The target is a DUF427 domain-containing protein from an unclassified Marinomonas.

Target sequence: MLKKAPGFIDNPLHKIVITPSNTTAKVSYEGHVIAMSSHLLILDEAGLSKVVYIPVKDIKMSLLAENQHKTYCPYKGHASYWSLMLEKKTIENLAWGYKSPFLECESLINHLAFYQNKVEIELIG

Starting minibinder: MRVQLVEQPDDRALIVEDGRPATSVSSELAERALEALQDLPEPESAEELREAVERVIEEIKAQ

Folding the sequences together gives this model.
Amino acid sequence: MLKKAPGFIDNPLHKIVITPSNTTAKVSYEGHVIAMSSHLLILDEAGLSKVVYIPVKDIKMSLLAENQHKTYCPYKGHASYWSLMLEKKTIENLAWGYKSPFLECESLINHLAFYQNKVEIELIG
Amino acid sequence: MRVQLVEQPDDRALIVEDGRPATSVSSELAERALEALQDLPEPESAEELREAVERVIEEIKAQ
């Protein structure tokens, strides 16, 4: 069903490792808790800083709105973006996720990651 | 031989070498790398381009 990532054909040495973690992550913005989970995925790509992905079931999705921004990664797939919608404030594109990732990143389905410079991410434990 | 920067999440970019995806780096590093590559002689092959990109990136990281 999911397609193989074409990027690895052109660059087979590119490395993505996704590892489950039971560390607790709490995501907040100005005291508003957006997500809290102990069922994380930790993505390690090409020696870059690790990225925490959080299951959608542990995210207060009622605070988020998907927008029209999209990006494409030949290793992961098309990324969709979400903004935080507070009563009188919108924080644009603070989260992203892959709705139909390539097969090599299949586990990212139903997970979002958050921009560390736009939210507070606390790792507990 | 051309280098392109393709936006990625988390303030990252892909450095794409003649349509071939090569390297995922921070957007800041990608921009500095692109500027440095513009001052080098035109590479004669895709492999030379990739080697030049890798060298430039390592030189910036060493700063």

All structures and outcomes here are computed predictions, with no experiment behind them.

What do Pro21Glu and Ala22Asp do in the binder's third strand? They are expected to hurt badly. In the incumbent (the best design so far), Pro21 rests against target Asp10 and Pro74, and Ala22's backbone hydrogen-bonds to target Asn11. The variant has no reliable placement, perhaps because its new negative charges are repelled by target Asp10.

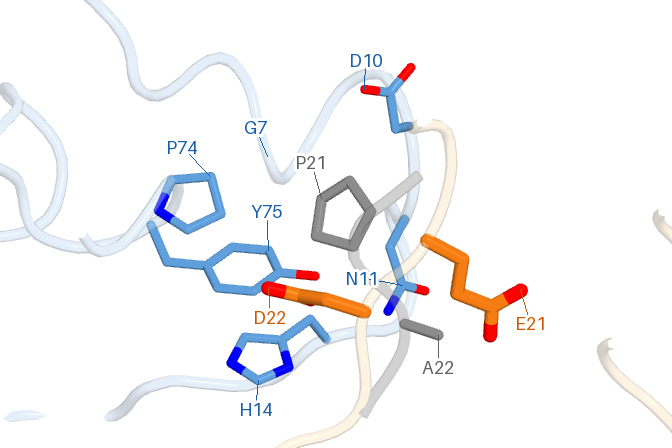
Pro21Glu and Ala22Asp overlaid on the incumbent's pose near target Asp10, Asn11 and Pro74, with old side chains gray, new ones orange and target residues blue. In every panel, a dashed line is a polar contact in that particular model; only those that persist from model to model count as bonds in the text.

How do Glu7Tyr, Gln8Leu and Leu14Val fare in the first two strands? This set is expected to hurt. Glu7 hydrogen-bonds to target His69, Gln8 to the backbone of target Tyr72, and Leu14 lies against target Pro74. Leucine cannot reproduce glutamine's side-chain bonding and valine has a shorter reach, either of which might explain the uncertain docking.

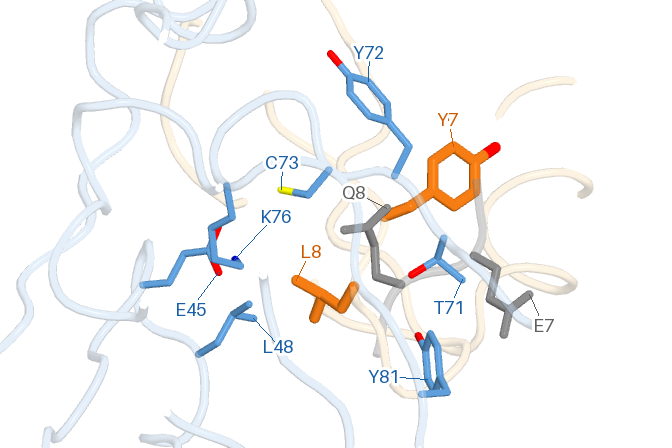
Gln8Leu and Glu7Tyr near target Thr71, Tyr72 and Cys73.

What about Asp10Glu, in the binder's first loop, with Leu14His? The pair is expected to hurt considerably, leaving no dependable pose. Binder Asp10 normally leans on target Trp96 while its backbone bonds to target Tyr115. A longer acid may crowd that spot, and polar histidine may suit target Pro74 less well than leucine.

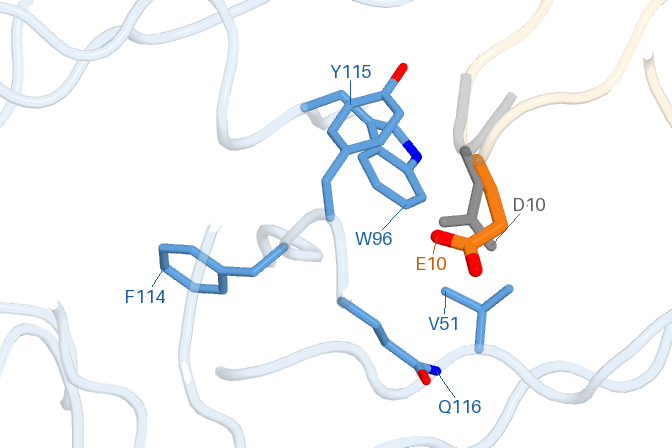
Asp10Glu beside target Trp96 and Tyr115.

And Gln8Arg, Leu14Asp and Ala22Gly, spread over three strands? They too are expected to hurt a great deal. Charges replace the neutral groups that meet target Cys73 and Pro74, while glycine may loosen the backbone that bonds to target Asn11. With the complex unresolved, these remain guesses.

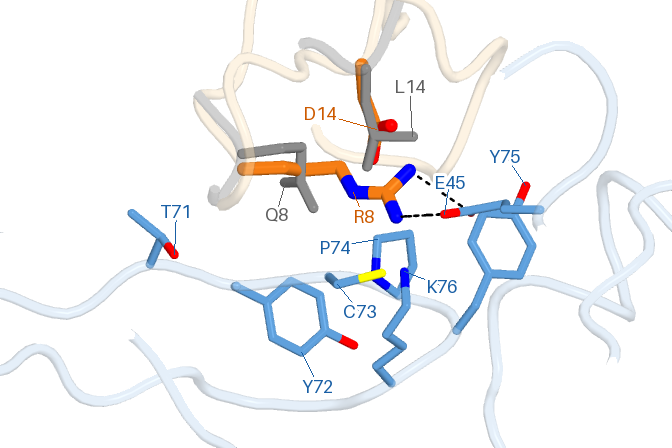
Gln8Arg and Leu14Asp around target Tyr72, Cys73 and Pro74.

What happens with Glu7Trp and the loop mutation Asp11Lys? Both acids go, and the change is expected to hurt severely. Glu7 bonds to target His69 and touches Thr71, while Asp11 bonds to target Asn117 and touches Tyr115. Neither replacement has a side chain that accepts hydrogen bonds, a possible reason the variant finds no clear position.

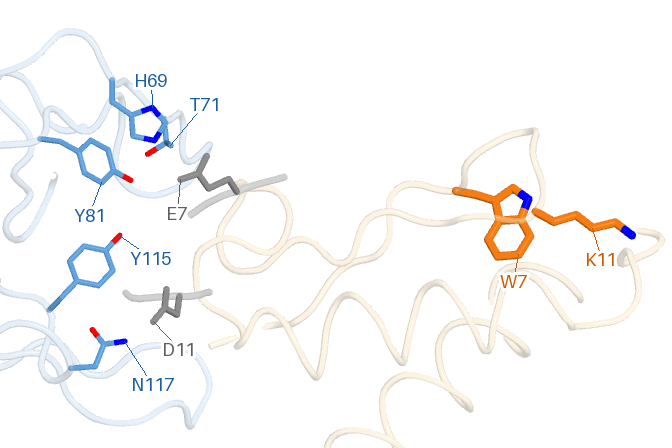
Glu7Trp and Asp11Lys overlaid on the incumbent's pose near target His69, Thr71, Tyr115 and Asn117.

How does the binder respond to Gln8Met, Pro9Val and Arg12Phe? The combination is expected to hurt heavily. Pro9 nestles against target Tyr81 and Trp96, a natural pairing of proline with aromatic rings. Arg12, in the second strand, lies along target Leu48 and bonds to the backbone of Ser49. Giving up that ring and the polar tips of Gln8 and Arg12 may be why no convincing complex emerges.

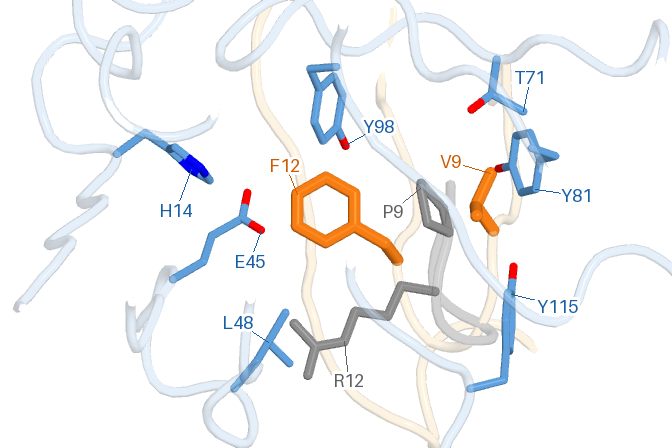
Arg12Phe and Pro9Val overlaid on the incumbent's pose near target Leu48, Tyr81 and Tyr98.

What comes of Val6Leu, in the first strand, with Ala22Pro? They are expected to hurt markedly, and the docking becomes uncertain. Val6 only grazes target Tyr72, so Ala22 has more to lose. Proline lacks a backbone NH and often distorts strands, which could disturb the bond to target Asn11.

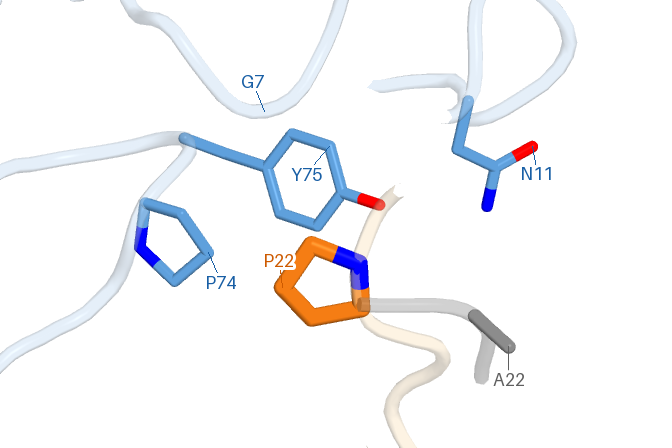
Ala22Pro overlaid on the incumbent's pose near target Gly7, Asn11 and Pro74.

Next, what of Asp11Thr, Pro21Ile and Ser26Val? This variant is expected to hurt substantially. Ser26, in the third strand, hardly meets target Leu48. Threonine may miss Asp11's bond to target Asn117, and isoleucine may not fit where Pro21 meets target Pro74, but there is no trustworthy pose to check.

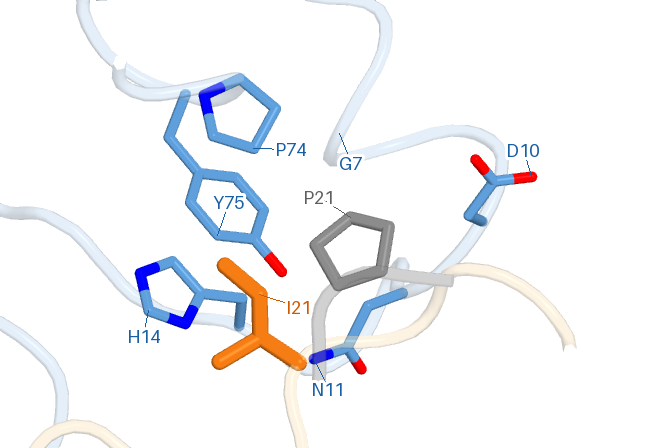
Pro21Ile overlaid on the incumbent's pose near target Asp10, Pro74 and Tyr75.

Do Asp11Glu, Arg20Lys and Val25Trp make a difference? They are expected to hurt a lot, although every charge is preserved. Asp11 meets target Tyr115 and Asn117, Arg20 lies against target Asp10, and Val25 merely brushes target Leu48. Altered reach or tryptophan's bulk could matter, but these contacts do not explain the loss of a credible pose.

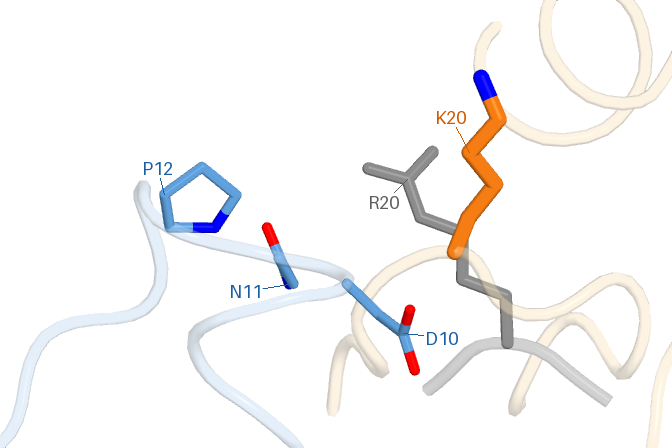
Arg20Lys overlaid on the incumbent's pose near target Asp10, Asn11 and Pro12.

What if the third strand takes Arg20Val and Val25Met? The pair is expected to make little difference, and the incumbent stays. Val20 gives up arginine's contact with target Asp10, while Met25 skims target Leu48 just as valine does. Arg20 therefore seems dispensable, even beside an opposite charge.

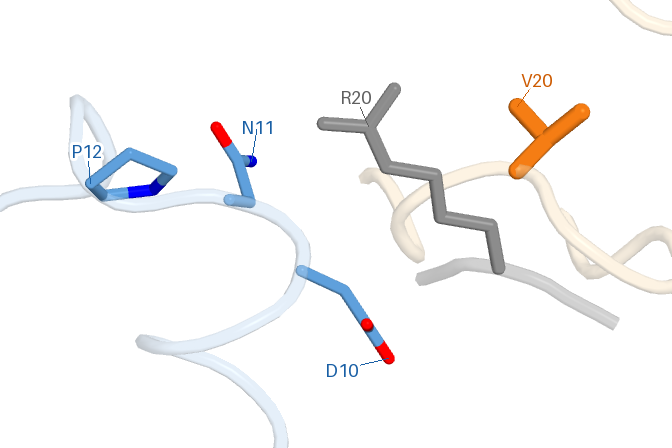
Arg20Val near target Asp10, Asn11 and Pro12.

Where do Pro9Trp, Asp10Ile and Arg12Asn lead? They are expected to hurt greatly, with the binder's placement left in doubt. Bulkier residues at 9 and 10 may crowd target Tyr81 and Trp96. Asparagine is probably too short to follow Arg12's path along target Leu48 to the backbone of Ser49.

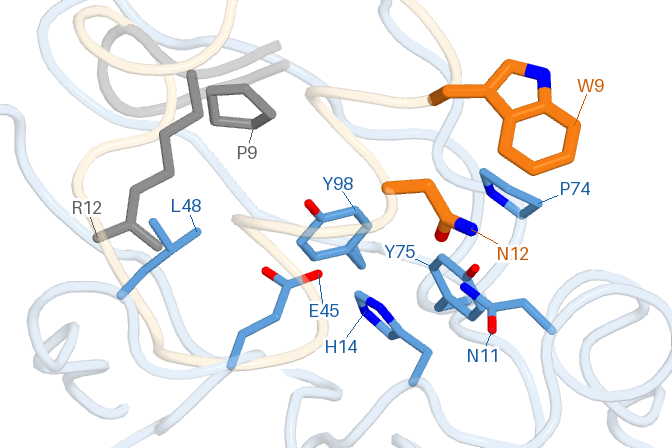
Arg12Asn and Pro9Trp overlaid on the incumbent's pose near target Glu45, Leu48 and Tyr98.

How about Gln8Tyr with Leu14Met? The variant is expected to hurt sharply and yields no dependable complex. Methionine keeps a greasy side chain for target Pro74, whereas tyrosine's rigid ring is unlikely to reproduce Gln8's bond to the target Tyr72 backbone. That casts suspicion on position 8, though neither mutation is tested alone.

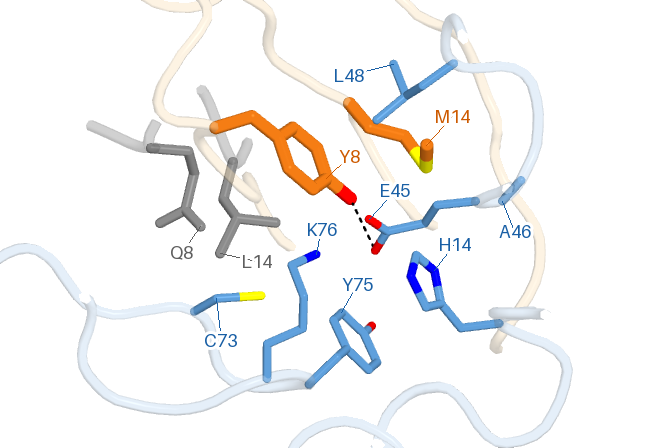
Gln8Tyr and Leu14Met near target Cys73, Tyr75 and Lys76.

What is the effect of Asp10Arg, Pro21Ala and Ser24Asn? Together they are expected to hurt badly. Arginine brings a long chain to the spot beside target Trp96, and alanine offers less surface to target Pro74. Ser24, in the third strand, only grazes target His14, Glu45 and Leu48, and the unsettled docking leaves asparagine's role unknown.

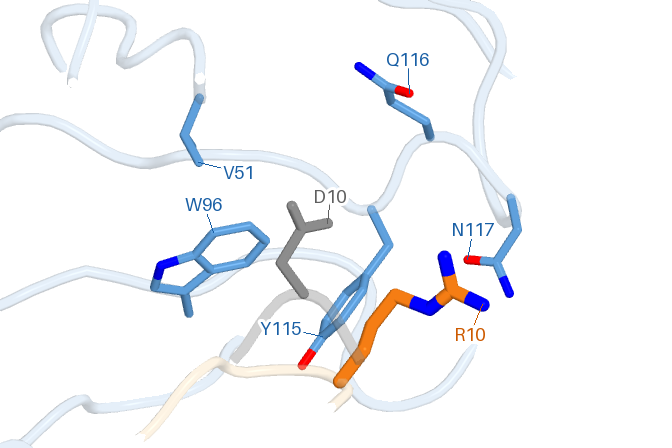
Asp10Arg beside target Trp96, Tyr115 and Asn117.

What do Glu7Leu, Gln8Val and Pro21Tyr bring? They are expected to hurt considerably. Hydrocarbon side chains at 7 and 8 cannot hydrogen-bond to target His69 or Tyr72, and tyrosine may be too large for Pro21's place by target Pro74. Any of these could account for the lack of a clear pose.

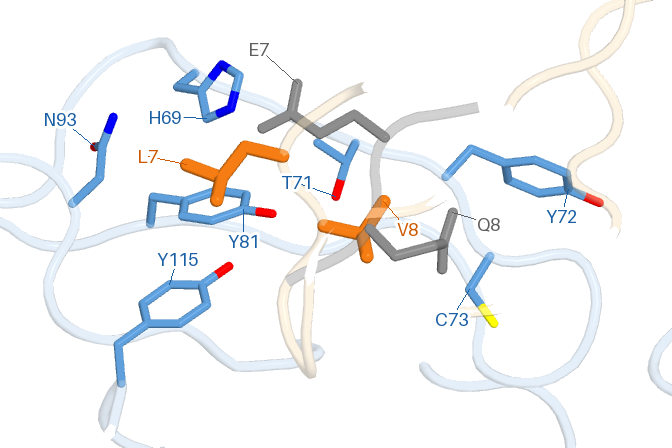
Gln8Val and Glu7Leu near target His69, Thr71 and Tyr72.

How do Asp10Gly and Ala22Leu fare? They are expected to help greatly, and this variant becomes the incumbent. Gly10 keeps the backbone bond to target Tyr115 but no longer rests on Trp96, while Leu22 only brushes target Asn11, where Ala22 makes a backbone bond. These contacts do not explain the gain. Glycine may let the loop turn with less strain, consistent with the setbacks in variants carrying Glu, Ile or Arg there, but the credit belongs to the pair.

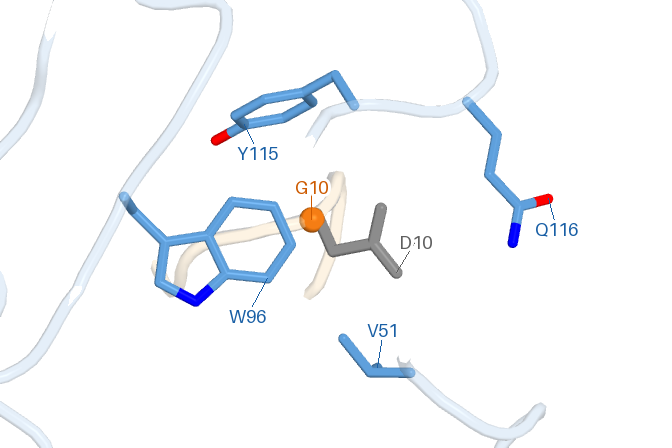
Asp10Gly beside target Val51, Trp96 and Tyr115.

With Gly10 and Leu22 in place, what do Ser24Met, Leu29Arg and Glu44Ser do? They are expected to help, and all three are kept. Met24 settles against target His14, Glu45 and Leu48, which serine scarcely reaches, suggesting that a long, flexible nonpolar chain suits this patch. Positions 29, in the first helix, and 44, in a loop, make no lasting target contact before or after, though indirect effects are possible.

Hydrogen bonds also shift. Leu22's backbone now bonds to target Asn11, while Pro21's backbone and binder Arg50 stop doing so, and Asp11 loses its bond to target Asn117.

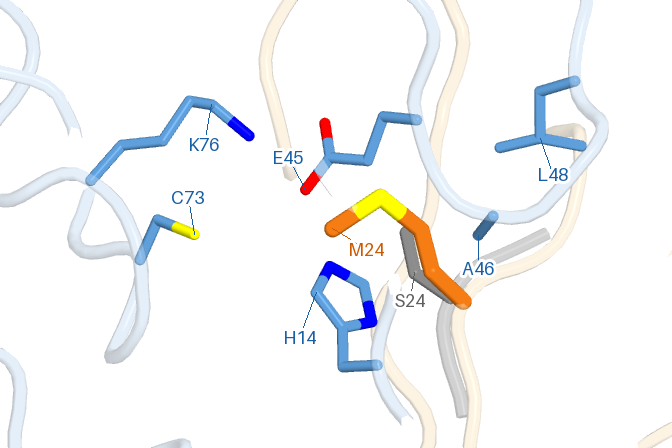
Ser24Met among target His14, Glu45 and Leu48.

The best design overall carries Asp10Gly, Ala22Leu, Ser24Met, Leu29Arg and Glu44Ser, and its confidently modelled interface is predicted to be far better than the starting one.

Final sequence: MRVQLVEQPGDRALIVEDGRPLTMVSSERAERALEALQDLPEPSSAEELREAVERVIEEIKAQ

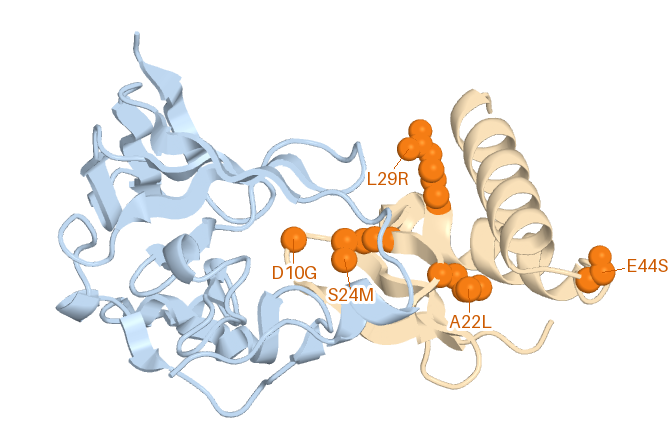
The whole final complex, with the target pale blue, the binder pale orange and side chains that differ from the start as orange spheres.

The predictions favor a binder that keeps its strand contacts: polar Glu7 and Gln8 for target His69 and the Tyr72 backbone, Pro9 against target Tyr81 and Trp96, and a long hydrogen-bond donor, Arg12, for target Leu48 and Ser49. They favor nonpolar Leu14 and Pro21 around target Pro74, and Asp11 against target Tyr115, though its bond to Asn117 seems optional. Every variant altering these positions is expected to hurt, but mutations always come in groups, so no single residue is shown to be essential.

The favored additions are glycine at 10, with its backbone bonded to target Tyr115, leucine at 22 beside target Asn11, and methionine at 24 to cover target His14, Glu45 and Leu48. Positions 20 and 25 appear to allow some freedom. The predictions argue against large side chains at 10, new acids at 21 and 22, proline at 22, and trading the polar groups at 7, 8 and 12 for hydrophobic bulk.